Shaping a nanobody to a sulfite reductase surface

This site on a sulfite reductase from Alphaproteobacteria posed a problem of mixed chemistry. Alanines and glycines lay among larger nonpolar residues and charged groups, so a binder had to cover greasy surface without stranding polar atoms away from water. All structures and outcomes described here were computed, not measured.

Target sequence: MPQKIITANRLIDGEVVWLGPDGDWVEAVAAAAIFDAAALEVGMEGARRGVAAGLVVDPLAIDVVLRGGAPVPSRLRERIRAFGPTVHPDYGKQADGKGTHP

Starting nanobody: ELQLVESGGGLVQAGGSLTVSCAASGFTFSSYIMHWSRQAPGKERELVATIWGSGSTFYADTVKGRFTISRDNAKNTLYLQMNSLKPEDTAMYYCARLGGIGESGTYWGQGTQVTVSG

Computed backbone of the complex, before any changes:
Amino acid sequence: MPQKIITANRLIDGEVVWLGPDGDWVEAVAAAAIFDAAALEVGMEGARRGVAAGLVVDPLAIDVVLRGGAPVPSRLRERIRAFGPTVHPDYGKQADGKGTHP
Amino acid sequence: ELQLVESGGGLVQAGGSLTVSCAASGFTFSSYIMHWSRQAPGKERELVATIWGSGSTFYADTVKGRFTISRDNAKNTLYLQMNSLKPEDTAMYYCARLGGIGESGTYWGQGTQVTVSG
Repeated sequence: MPQKIITANRLIDGEVVWLGPDGDWVEAVAAAAIFDAAALEVGMEGARRGVAAGLVVDPLAIDVVLRGGAPVPSRLRERIRAFGPTVHPDYGKQADGKGTHP
Repeated sequence: ELQLVESGGGLVQAGGSLTVSCAASGFTFSSYIMHWSRQAPGKERELVATIWGSGSTFYADTVKGRFTISRDNAKNTLYLQMNSLKPEDTAMYYCARLGGIGESGTYWGQGTQVTVSG
């Protein structure tokens, strides 16, 4: 059962944002509302409202998995959008996954 | 421990009014998107109305202008006021909590039956 969050770009400054449960656009993926298949129509309606109000552009529902109760985008492109790129790819022989991410 | 319990359903004549409610427990009610859906026999469940944490609302076109969703955060209660009821509004009405921060999955109540006789 795919779970999704909705991402967009904030119109005023171009920042990556996610639709939160208050109907506001949040700057941290950890604060995003998580929509299952039954709720996705609700999420997309919130996204259309944000576009109509001139708050965001280019809304997109993206697939996530929950890791420790936090949404993590399933695709690399969307993880980079949420967390930024990895800065130490060469040092990680048998890395524990604890790089110096921001 | 999480519970959504609908009540207030019943039989009503076409053109009449009815309010259904949903008592919520086991979570911080004010922090979640809540909605009403309905399902008639042999049909798929359809969205009726949504209320976001901010109080913003959305309605299906088929009920817009006739139904009002509201929430009382002090009582942890969701409401659906239904006016100008039609036979096609006959369905089981379900309260639902959508996933919030750190949680996923739609949680459904047991439903309350609304039957509109013509």

Numbering runs sequentially along each chain, not by an antibody convention. Mutations were always in the binder, whose recognition loops are CDR1, CDR2 and CDR3. Each step was made from, and compared with, the best design so far.

1. The prediction for H35->F/S56->I/E103->G was an improvement. In CDR1, F35 packed against target A39 and V42, where histidine had only grazed V42. In CDR2, I56 rested on target R49 more fully than serine had, while CDR3 shed a glutamate that made little contact. Added packing or the lost charge could have helped, and all three mutations were carried forward.

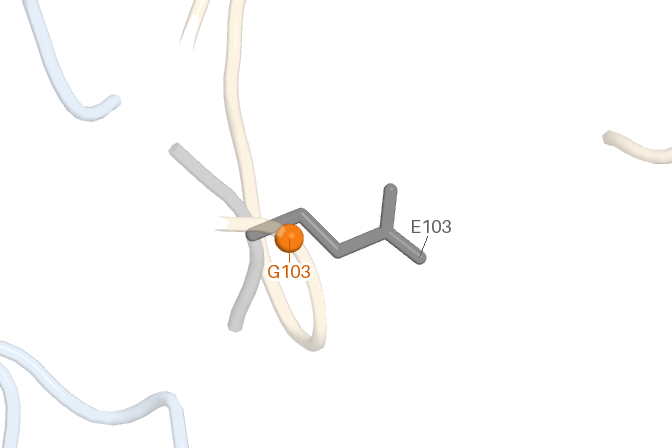
Close-up of E103->G, with the old side chain gray and the new orange; target residues, otherwise blue, are too distant to be drawn. Here and below, any dashes link polar atoms that lie close in one sampled model; a bond that most other predictions lack is treated as absent in the text.

2. Following F35->Y/I56->Q/F58->N, the complex showed greatly impaired predicted binding. Y35 kept target A39 but lost V42. Q56 gained a hydrogen bond to target R49, while N58 left that arginine and kept target E45. The new bond apparently could not repay the loss of nonpolar packing.

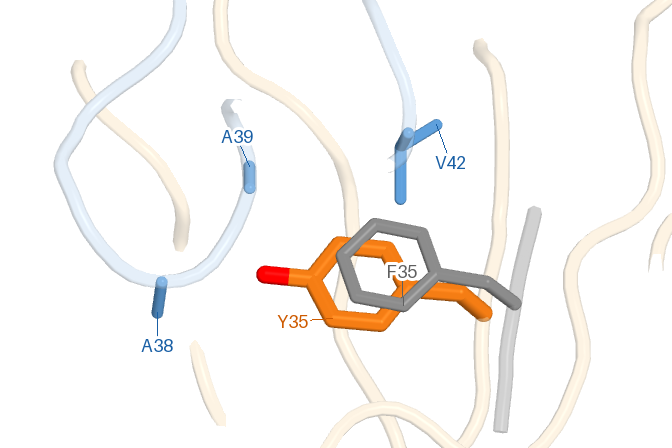
F35->Y beside target A38, A39 and V42.

3. S31->A/I33->Y/S104->E produced far looser modelled binding than the best design so far. Both serines had been marginal, but I33 in CDR1 had made a backbone hydrogen bond with target P21 and lain against D22 and G23. Tyrosine may have crowded that loop, though the variant could not be placed reliably.

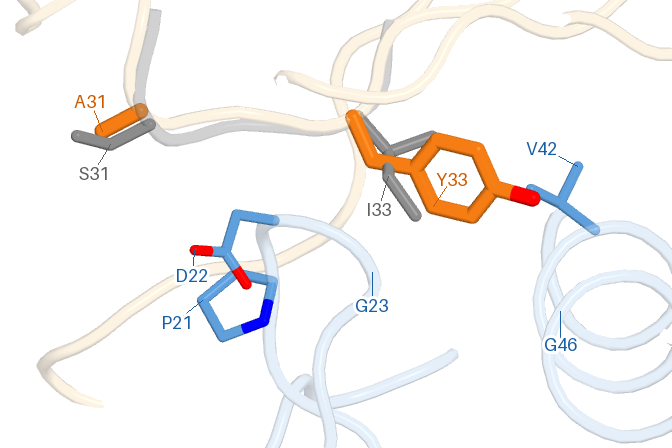
I33->Y and S31->A with target P21, D22, G23, V42 and G46.

4. The S31->G/G105->S/T106->D variant was predicted to bind much worse. No dependable structure emerged. T106 in CDR3 had hydrogen-bonded to target D36 through both backbone and side chain, so an aspartate there plausibly set two negative charges against each other.

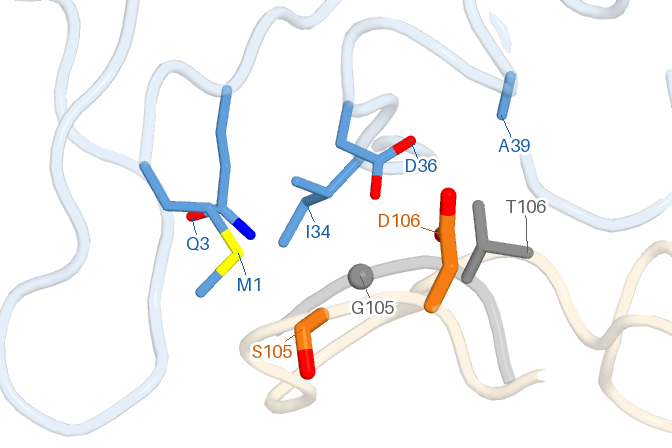
T106->D and G105->S near target Q3, I34, D36 and A39.

5. Modelling suggested that, upon I33->Y/F58->M/S104->E, the binder lost much of its affinity. The F58 ring in CDR2 had covered target E45 and R49, and the new contacts were uncertain. Sharing two mutations with step 3 cast suspicion on that pair without separating them.

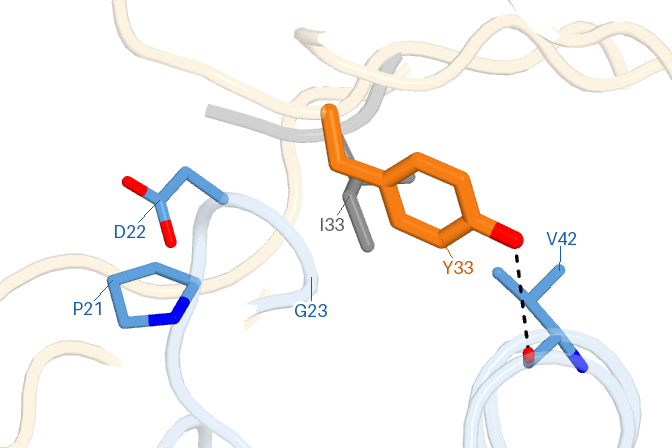
I33->Y beside target P21, D22, G23 and V42.

6. The F35->H/S104->G variant was computed to bind more tightly than the best design so far. The restored histidine gave up packing on target A39 and V42, and G104 merely brushed target Q3, as serine had brushed I34. These local contacts did not explain the gain. However, the binder shifted: I33 moved from target P21 and D22 to target F35, and W52 gained target L19 and P21. A more flexible CDR3 may have allowed this. Both mutations were carried forward.

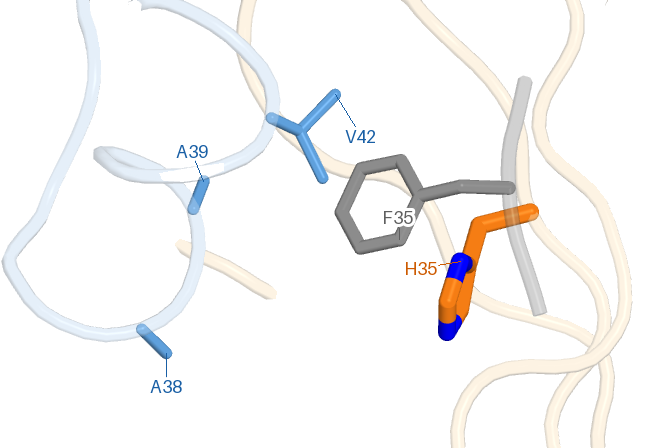
F35->H beside target A38, A39 and V42.

7. For W52->L/I56->F, the prediction was a large setback. W52 in CDR2 had spanned target L19, P21, D22, G23, V42 and G46, whereas leucine only skimmed D22 and R49. F56 packed against target R49, but G53 and S54 lost backbone hydrogen bonds to the target. Leucine was probably too small to replace the broad ring.

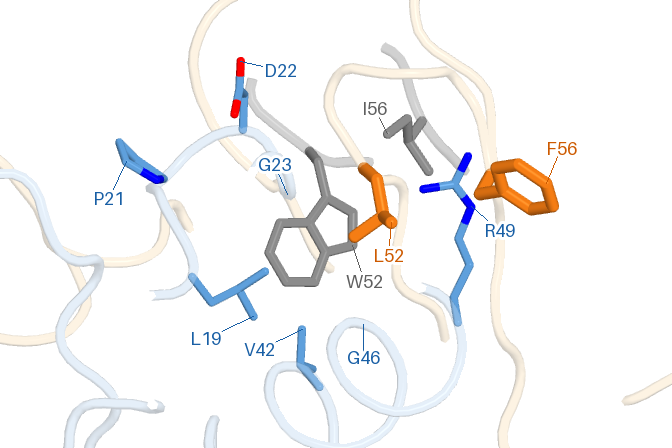
W52->L and I56->F with target L19, P21, D22, G23, V42, G46 and R49.

8. After S30->N/G103->E, modelled binding was severely impaired. N30 lost serine's faint contact with target D22, and position 103 traded light contact with target Q3 and I34 for G69. Backbone hydrogen bonds from G100 to target I34 and from S54 to target D22 disappeared. Glycine at 103 may have permitted a loop shape that glutamate disfavored.

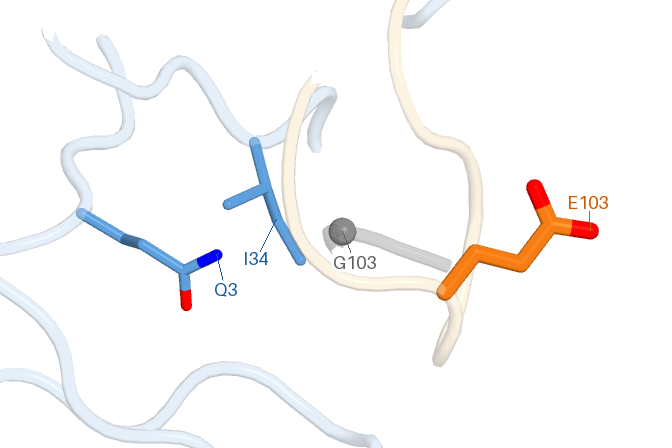
G103->E near target Q3 and I34.

9. Against the best design so far, I33->L/W52->F/G105->D gave much looser predicted binding. Its geometry was unresolved. Leucine changed the branching that had met target F35, phenylalanine shrank the broad CDR2 ring, and aspartate added charge near target D36. Any of these could have hurt.

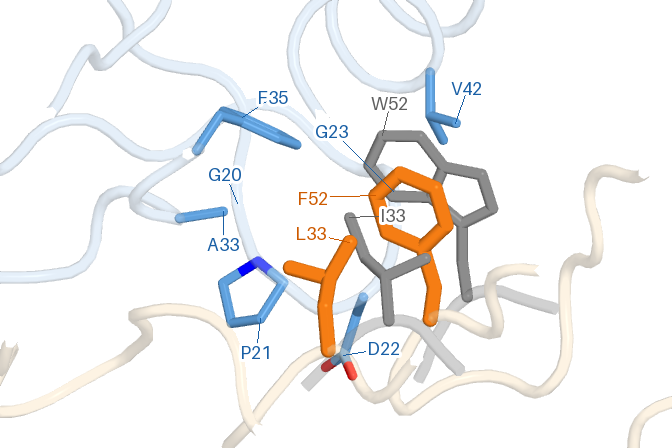
W52->F and I33->L with target P21, D22, G23, F35 and V42.

10. The I101->L/G103->E/T106->D variant was expected to bind far worse. In CDR3, I101 had nestled against target P21 and A31, and T106 had engaged target D36 and A38. With no trustworthy placement, the cause stayed open, although both acidic mutations had appeared in earlier setbacks.

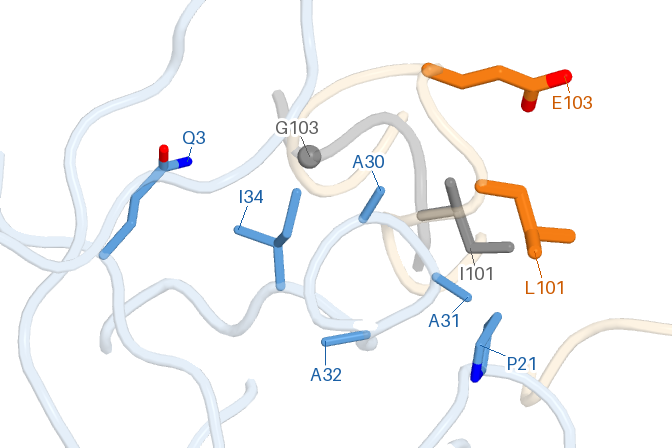
I101->L and G103->E near target Q3, P21, A31 and I34.

11. Upon Y32->I/S54->K/L98->W, the binder's modelled affinity fell sharply. Y32 had scarcely reached target P21, but S54 had hydrogen-bonded to target D22, and L98 in CDR3 had sat against target A39 and V42. Bulkier replacements may not have fitted, though no reliable arrangement confirmed this.

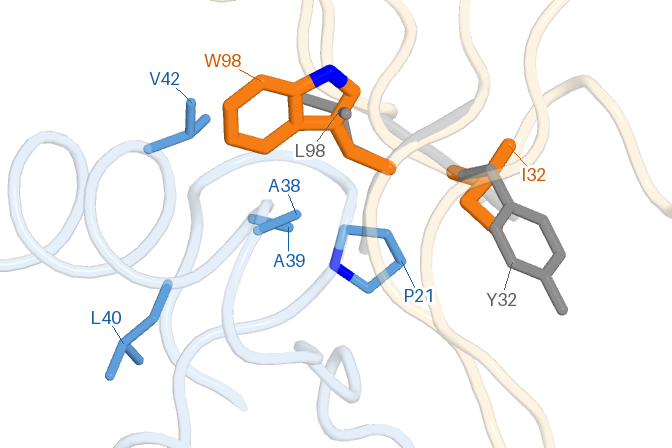
L98->W and Y32->I, laid onto the earlier design's pose, with target P21, A38, A39, L40 and V42.

12. The Y32->V/I101->E variant was computed to bind far less tightly than the best design so far. Position 32 remained marginal. E101 lost isoleucine's packing on target P21 and A31, hovering by target A30 to A32 as the binder shifted. That nonpolar patch probably offered a carboxylate little in return for shedding water.

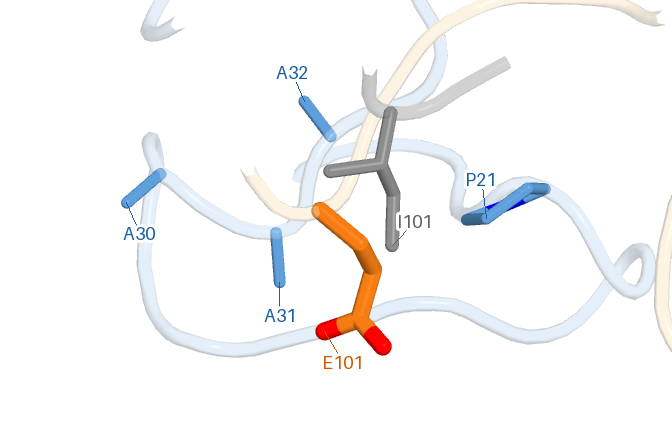
I101->E beside target P21, A30, A31 and A32.

13. W52->M/I56->Y/G99->T amounted to a major predicted setback. The new contacts could not be established. Methionine presumably could not reproduce tryptophan's flat face, and threonine added bulk where G99 in CDR3 had passed close to target A33, I34, F35 and A39.

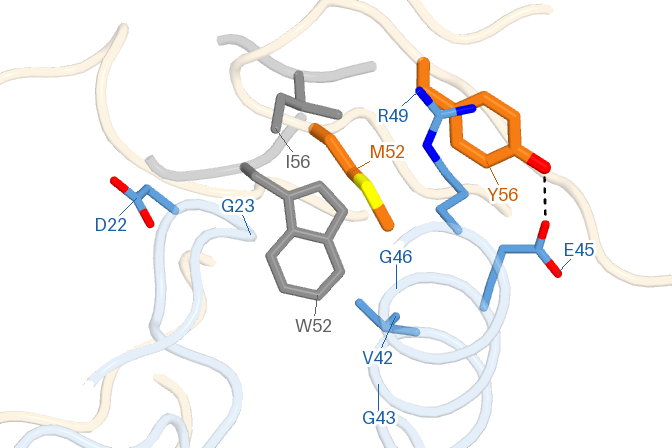
W52->M and I56->Y with target D22, G23, V42, G46 and R49.

14. Following I33->Y/G103->E, the complex showed much weaker computed binding. It had no well-defined structure. I33 had leaned on target F35, while G103 had lightly met target Q3 and I34. Both mutations had accompanied other losses, but neither was tested alone.

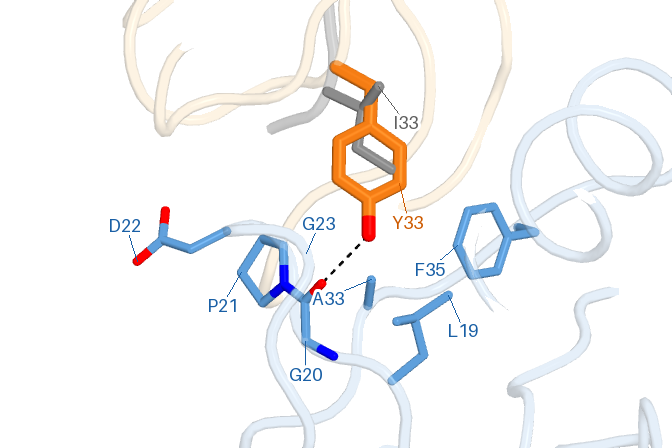
I33->Y among target L19, P21, D22, A33 and F35.

15. T50->V/I101->V produced far looser predicted binding than the best design so far. V50 in CDR2 packed on target V42, which threonine had only grazed, while V101 kept target A31 but lost P21. Isoleucine's extra carbon may have mattered, or threonine's hydroxyl; such small contact changes did not fully explain the drop.

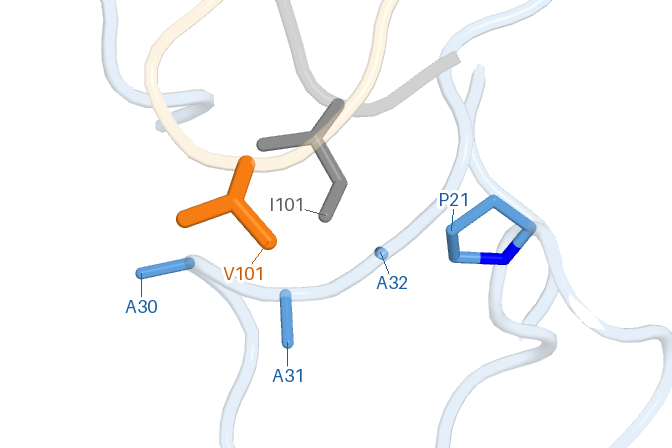
I101->V beside target P21, A30, A31 and A32.

16. The G53->F/S54->R/T106->Y variant was predicted to bind much worse. G53, S54 and T106 had hydrogen-bonded to target P21, D22 and D36, respectively. Large side chains plausibly blocked those close approaches, although the variant's placement was uncertain.

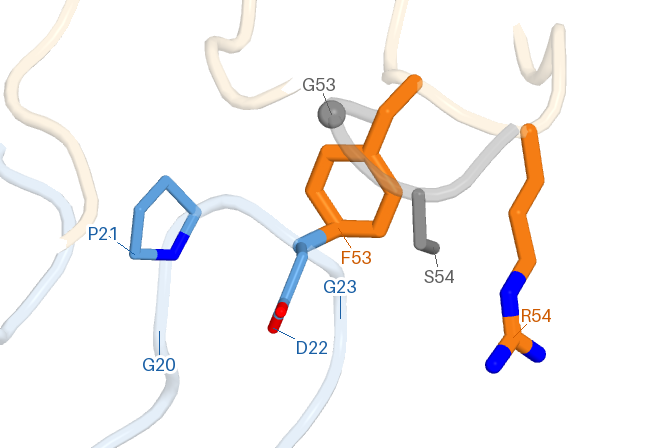
G53->F and S54->R beside target G20, P21, D22 and G23.

The best design overall came from step 6. It differed from the start by S56->I/E103->G/S104->G and was predicted to bind far better, with a confidently modelled interface.

Final sequence: ELQLVESGGGLVQAGGSLTVSCAASGFTFSSYIMHWSRQAPGKERELVATIWGSGITFYADTVKGRFTISRDNAKNTLYLQMNSLKPEDTAMYYCARLGGIGGGGTYWGQGTQVTVSG

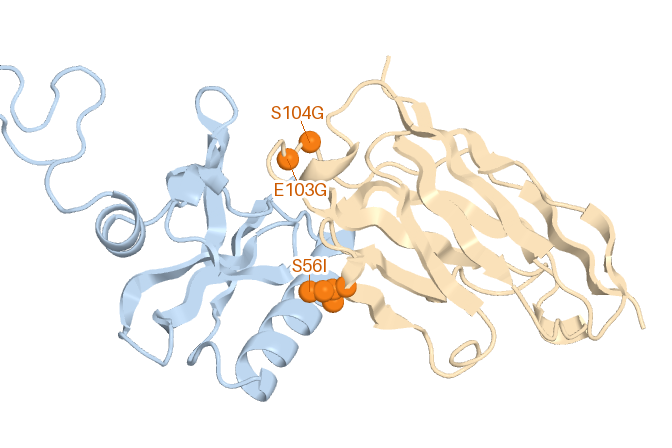
The whole final complex, target pale blue and binder pale orange, with side chains that differ from the start as orange spheres.

For this target, the predictions favored nonpolar packing framed by backbone hydrogen bonds. In CDR2, that meant a broad tryptophan at 52, spanning the target's P21 loop and V42 helix, small G53 and S54 bonding to target P21 and D22, and aromatic F58 against target E45. Branched hydrocarbons supplied further packing: I33 on target F35, L98 on target A39 and V42, and I101 on target P21 and A31. CDR3 also bonded through the G100 backbone to target I34 and through T106 to target D36, and fared best with glycines at 103 and 104.

The predictions disfavored variants that shrank 52 or 101, added bulk at 33, 53, 54 or 98, or put acidic residues in CDR3. Because every step combined mutations, each preference remained an inference.